# Nanobody designs against a PqqD family protein from Rhodobacterales

Target sequence: MNYRPFSNCVACDYADGIAVLNLQTNIYYSLDPVGATVWAALVPGADIATIVAAVTEEFDVTAEVCKPDIESLLSDMATQNLVETFP

Starting nanobody, numbered sequentially along the chain: QVQLQESGGGLVQAGDSLRLSCAASGRIDSKNPMGWFRQAPGKEREFVAASGRLTLITDSVKGRFTISRNNAKNTVYLQMNSLKPEDTAVYYCVAASGPLSNGDITESDFDYWGQGTQVTVSS

Folding the sequences together gives this model.
Amino acid sequence: MNYRPFSNCVACDYADGIAVLNLQTNIYYSLDPVGATVWAALVPGADIATIVAAVTEEFDVTAEVCKPDIESLLSDMATQNLVETFP
Amino acid sequence: QVQLQESGGGLVQAGDSLRLSCAASGRIDSKNPMGWFRQAPGKEREFVAASGRLTLITDSVKGRFTISRNNAKNTVYLQMNSLKPEDTAVYYCVAASGPLSNGDITESDFDYWGQGTQVTVSS
Repeated sequence: MNYRPFSNCVACDYADGIAVLNLQTNIYYSLDPVGATVWAALVPGADIATIVAAVTEEFDVTAEVCKPDIESLLSDMATQNLVETFP
Repeated sequence: QVQLQESGGGLVQAGDSLRLSCAASGRIDSKNPMGWFRQAPGKEREFVAASGRLTLITDSVKGRFTISRNNAKNTVYLQMNSLKPEDTAVYYCVAASGPLSNGDITESDFDYWGQGTQVTVSS
């Protein structure tokens, strides 16, 4: 399963993170540094393994610790129509 | 079983700032949203902002309002800057007992509601 940005979202960079606007709902989502790394990894399309690897490369955390949190974050983003899944 | 108590409302002039606070009587999981709706006279309630796993804010107040949360105090704050007469409303503190269920933010996403605090912005 792969993730990519939902087509009706726009992102902009801030100094320490990103904000994503859902154009359908007009709600802004503020991502913390880990969330910004997750977002950057999924922009070209990525599976969970690729996203987890990006987080463990940037932050001092193991895949075992961060993977459940990343999966929950991706599920929340999908529910809020920020990301979509594809084969 | 969770009670929410708002404070910080009042009458201010256009351009002024206010900070709303909302304390919960019990612990709300830091991943579950706590936030704010508002209802202007004659209008439907509308979502303003929430803090949980994601931090959410409606476009109409982005850049003027900032939500923050102190999980140790079970408290959420709404810093409202550059207030306009259009911001006049009753502001309701809200909290969810679980994650949000869909892409739209609606009243049914939130299980707990405060009594509301009046904010009035005069020109």

All structures and binding outcomes described here were computed, and none was measured.

## 1. L54P, T55L, L56R and L100Y

In CDR2, L54 contacted target Y29 and D76, T55 paired its backbone with target S30, and L56 rested on target I27 and Y29. CDR3 residue L100 touched target Q80. The mutations were predicted to weaken binding greatly, and no reliable complex emerged. Proline may have distorted CDR2, while arginine brought charge to a hydrophobic contact.

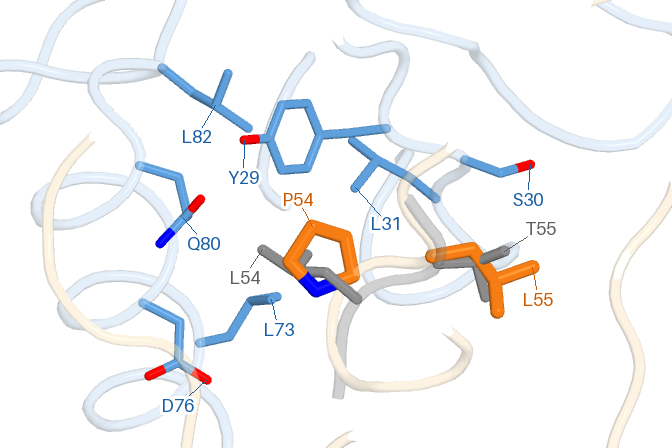
L54P and T55L overlaid on the parent pose near target Y29, S30 and D76, with old side chains gray, new ones orange and target residues blue. In every panel, a dashed line is a polar contact in that particular model; the discussion ignores those that don't recur across predictions.

## 2. R53D, I57V, T58S and D104Y

Binder R53 formed a salt bridge with helical target residue D76, and I57 made a backbone hydrogen bond with target Y28. Binder T58 and D104 only grazed the surface. Predicted binding weakened sharply, leaving the pose uncertain. Placing aspartate opposite target D76 plausibly turned attraction into repulsion.

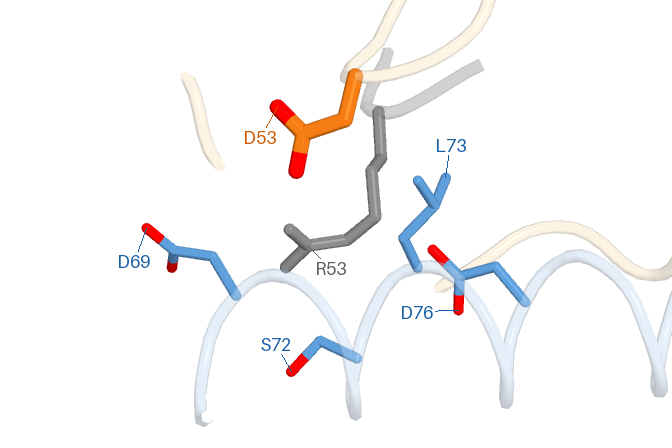
R53D overlaid on the parent pose near target S72, L73 and D76.

## 3. R53Q, L54V, L56F and D104I

These mutations replaced the salt-bridging arginine, both binder leucines on target Y29, and a CDR3 aspartate near target T25. The design was predicted to bind much more weakly and had no dependable pose. Lost charge pairing or poorly fitting hydrophobic shapes could have been responsible.

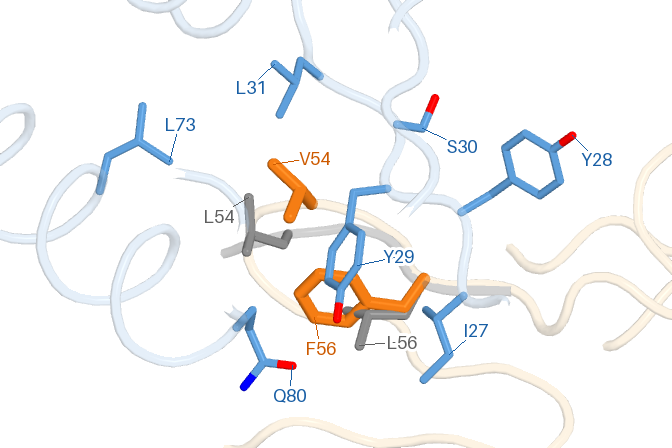
L56F and L54V overlaid on the parent pose near target I27, Y29 and L31.

## 4. T55A, L100H, G103L and D104T

Binder T55 lay against target S30, L100 touched target Q80, and D104 was peripheral. Binder G103 shared a backbone hydrogen bond with target T79. A large weakening of binding was predicted, with no trustworthy placement. Leucine may have crowded the space around the former glycine, although its effect was not isolated.

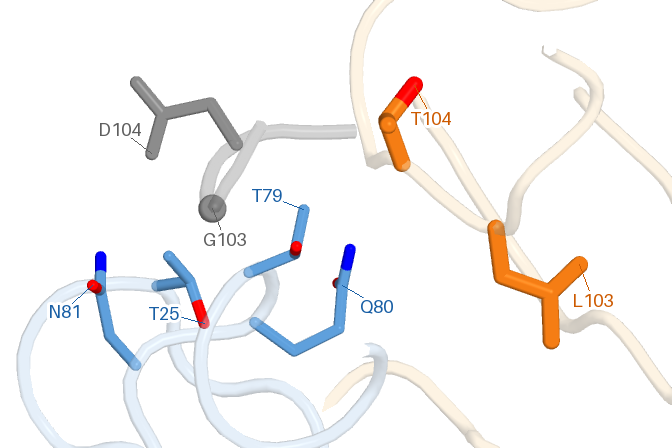
G103L and D104T overlaid on the parent pose near target T25, T79 and Q80.

## 5. L54F and S101T

Binder L54 reached target Y29 and D76, whereas S101 merely brushed target T79. The pair was predicted to strengthen binding, and the design became the parent sequence. F54 kept the leucine's contacts and added target L31, L73, M77 and Q80, while binder R53 gained a hydrogen bond to target S72. T101 remained marginal, so fuller hydrophobic packing between the target's strand and helix was the likelier, though unisolated, cause.

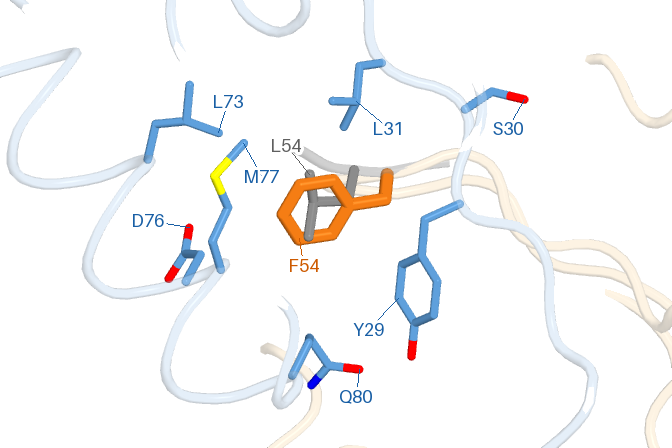
L54F among target Y29, L31, L73, D76 and M77.

## 6. R53F and T55W

Binder R53 held target S72 and D76 through polar bonds, and T55 paired with the backbone of target S30. Introducing the aromatics was predicted to weaken binding severely, and the complex could not be modelled reliably. Phenylalanine could not reproduce arginine's bonds, and tryptophan may have been too bulky beside the strand.

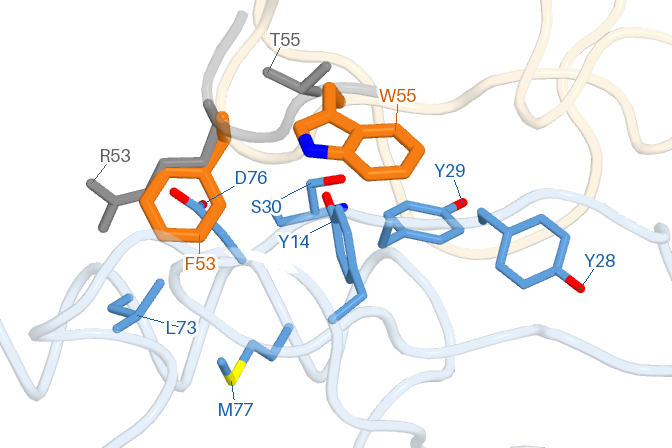
T55W and R53F overlaid on the parent pose near target S30, L73 and D76.

## 7. F54W and G103Q

Binder F54 sat among target Y29, L31, L73 and M77, while G103 skimmed the region around target Q80. Computed binding became far weaker, with no convincing pose. Either enlarged side chain may have exceeded the available space.

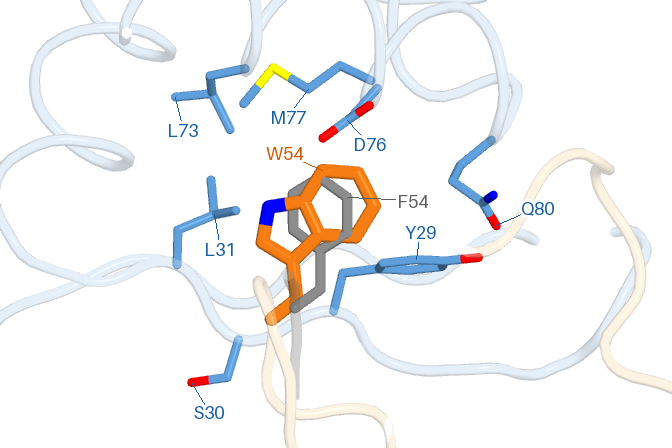
F54W near target Y29, L31, L73 and M77.

## 8. G103P

Binder G103 made only glancing contact with target T25, Y29 and T79–N81. Proline was predicted to strengthen binding and was carried forward. P103 packed against target Q80 and N81, although binder F54 lost contact with target Q80 and binder D59 lost a hydrogen bond to target Y28. The compact ring probably added contact while stiffening CDR3.

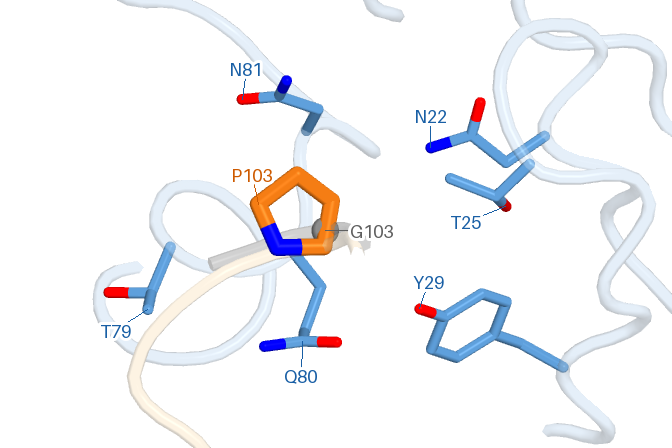
G103P beside target T79, Q80 and N81.

## 9. I57F and L100Y

Binder I57 bonded to target Y28 through its backbone, and L100 leaned on target Q80. Together the mutations were predicted to weaken binding. F57 kept the bond and added packing with target Y14 and Y28, while Y100 still touched target Q80. However, binder D59 lost its backbone bond and packing with target N26, suggesting that the extra bulk disturbed the strand pairing.

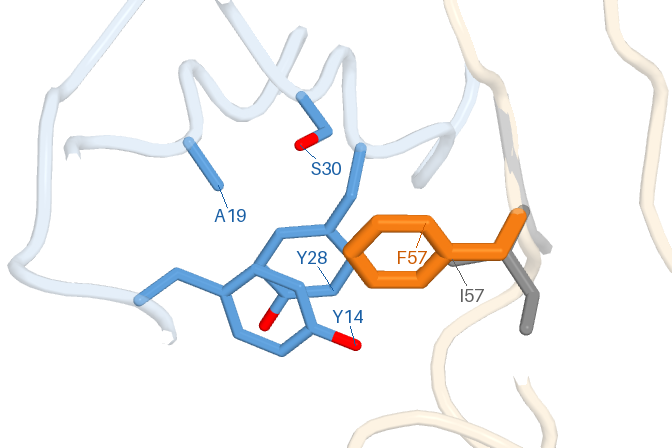
I57F beside target Y14 and Y28.

## 10. F54L and I105A

Binder F54 bridged the target's strand and helix, and CDR3 residue I105 contacted target I27. Weaker binding was predicted for the smaller side chains. L54 no longer reached target L31, L73 or M77, A105 scarcely met target I27, and binder R53 lost its hydrogen bond to target S72. Reduced hydrophobic burial probably outweighed new CDR3 contacts with target T25 and Y29.

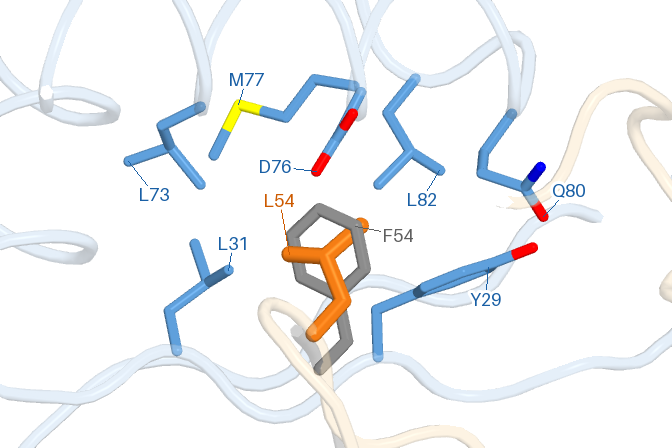
F54L among target Y29, L31, L73 and M77.

## 11. T55N, I57Y, N102H and P103E

Binder T55 and I57 paired with target S30 and Y28, N102 made a backbone hydrogen bond to target Q80, and P103 touched target Q80 and N81. The set was predicted to weaken binding substantially and yielded no credible pose. Losing proline's rigidity may have contributed, but both binding loops changed at once.

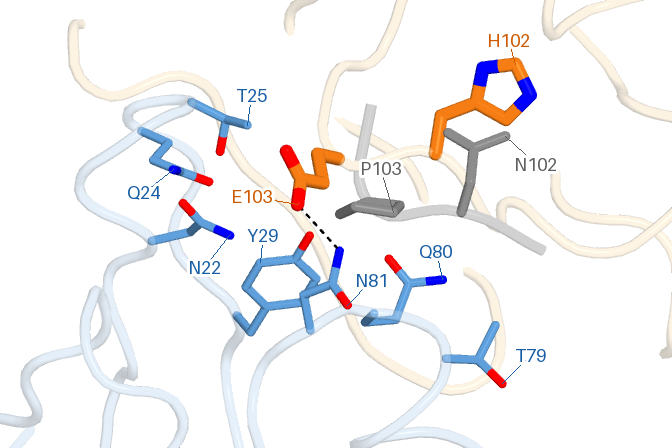
P103E and N102H near target T79, Q80 and N81.

## 12. L56Y and T101Y

Binder L56 covered target I27 and Y29, while T101 lay at the margin near target T79 and Q80. Predicted binding was much weaker, and the nanobody adopted a different pose. Y56 now met target V43 and P44, and Y101 met target I18, A36, W39 and A40. The original site may have lacked room for one or both rings.

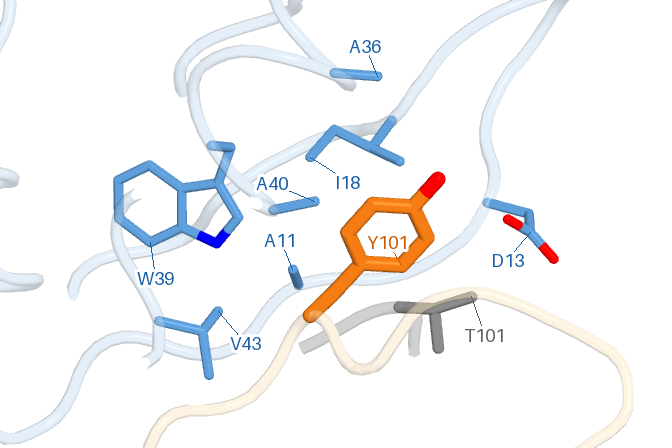
T101Y near target I18, A36, W39 and A40, with the parent overlaid on the variant's pose.

## 13. R53Y, L56V, D59Y and I105M

Binder R53 bonded to target S72 and D76, L56 and I105 both touched target I27, and D59 contacted target N26 and Y28. The combination was predicted to weaken binding markedly. V56, Y59 and M105 preserved their predecessors' contacts, but Y53 retained only packing against target D76. The missing salt bridge and hydrogen bond were the likeliest explanation.

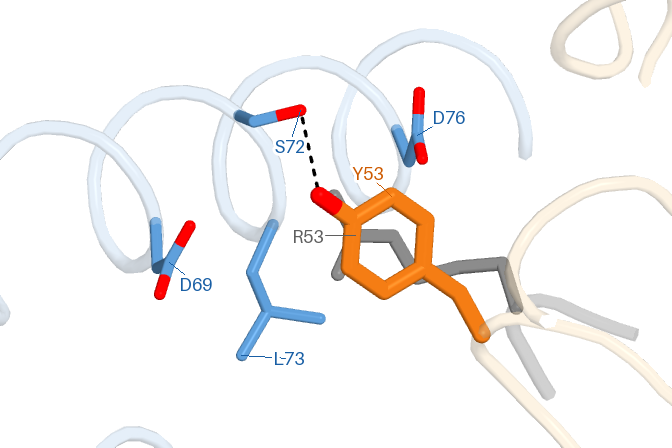
R53Y beside target S72, L73 and D76.

## 14. R53L, I57V, T58N and D59S

Binder R53 engaged the target helix, I57 and D59 paired with target Y28 and N26, and T58 barely reached target N26. The model predicted far weaker binding. The backbone bonds survived, S59 added a hydrogen bond to target N26, and N58 stayed peripheral. L53 only rested against target D76, again implicating the loss of arginine's polar bonds.

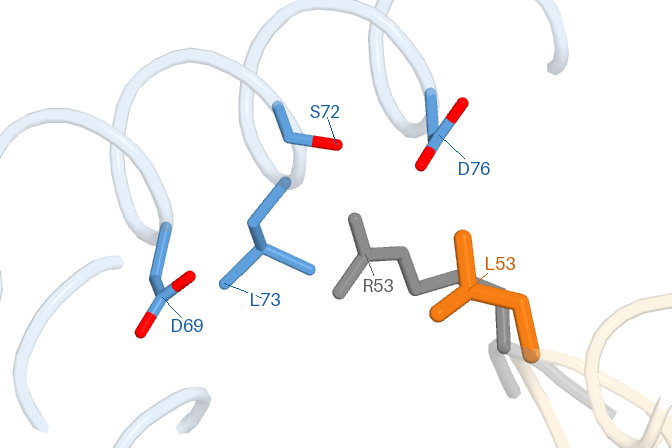
R53L beside target S72, L73 and D76.

## 15. L56F

Binder L56 lay across target I27 and Y29. This single mutation was predicted to weaken binding drastically, leaving no reliable pose. Because hydrophobic character was retained, the rigid, wider ring was probably the wrong shape for this surface.

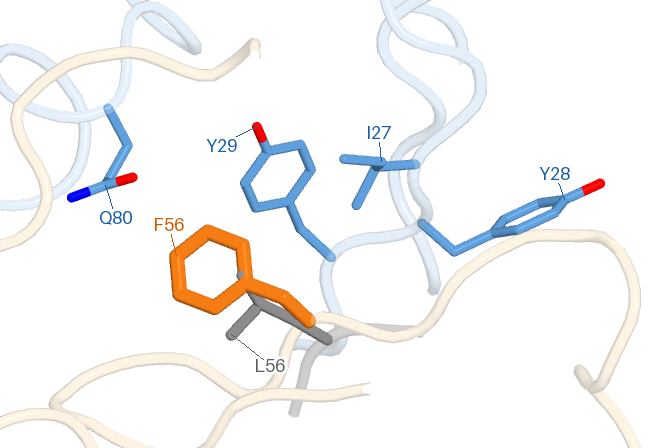
L56F overlaid on the parent pose near target I27 and Y29.

## 16. N102G

Binder N102 contacted target Q80 through a backbone hydrogen bond. Glycine was predicted to leave binding essentially unchanged, and the parent sequence was retained. G102 kept the bond, suggesting that the asparagine side chain contributed little.

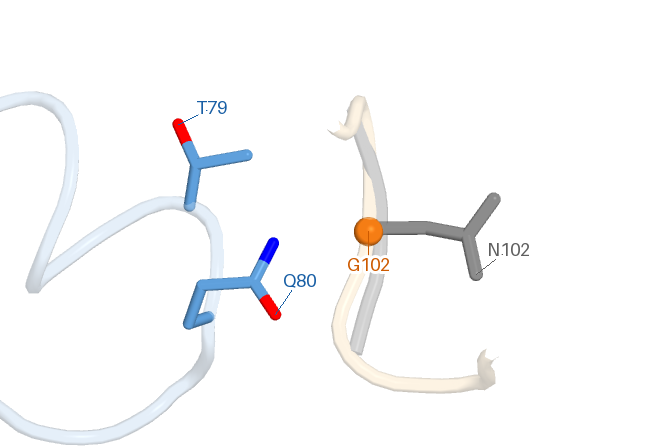
N102G beside target T79 and Q80.

## 17. T55I, L56M, T58R and D109E

Binder T55 paired with target S30, and L56 touched target I27 and Y29. Binder T58 grazed target N26, while D109 in CDR3 had no consistent contact. The mutations were predicted to strengthen binding and were kept. I55 preserved the backbone bond and added packing on target S30, whereas M56 contacted only target Y29. R58 remained marginal and E109 uninvolved. Strand-favoring isoleucine and flexible methionine may have improved the fit, but the contacts did not clearly explain the gain.

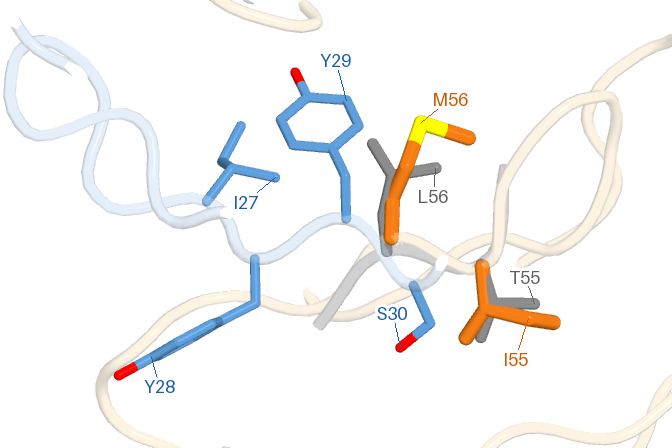
T55I and L56M beside target I27, Y29 and S30.

## What the predictions favor

Design 17 was best overall, combining L54F, T55I, L56M, T58R, S101T, G103P and D109E. Its interface was modelled confidently, and it was predicted to bind far more strongly than the starting nanobody.

Final sequence: QVQLQESGGGLVQAGDSLRLSCAASGRIDSKNPMGWFRQAPGKEREFVAASGRFIMIRDSVKGRFTISRNNAKNTVYLQMNSLKPEDTAVYYCVAASGPLTNPDITESEFDYWGQGTQVTVSS

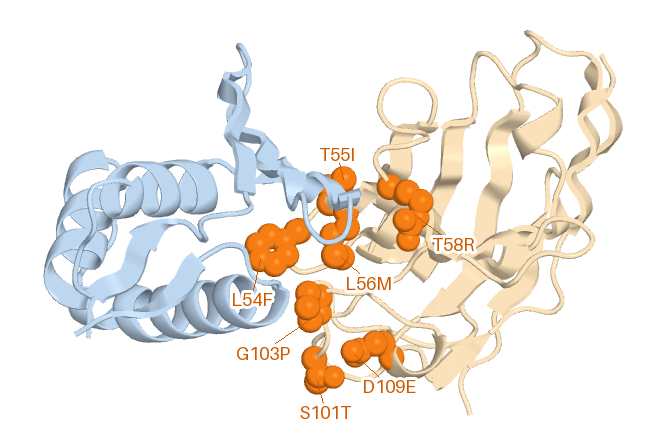
The final complex, with the target pale blue, the binder pale orange and side chains that differ from the start as orange spheres.

The predictions favored a CDR2 whose backbone paired with target S30, Y28 and N26 through binder positions 55, 57 and 59. Beside this strand, they favored arginine at binder 53 for target D76 and S72, and phenylalanine at 54 among target Y29, L31, L73 and M77. Every replacement of R53 or F54 accompanied weaker predicted binding, although always alongside other mutations.

Isoleucine suited binder 55 in the best combination, and leucine or methionine suited 56, against target Y29. In CDR3, the predictions favored proline at 103 against target Q80 and N81, while position 102 appeared to need only its backbone. Binder I105 and framework F47 covered target I27.

The predictions argued against removing the positive charge at binder 53, placing an aromatic ring at 56 and, less certainly, adding aromatic bulk at 55 or 57 or long side chains at 103.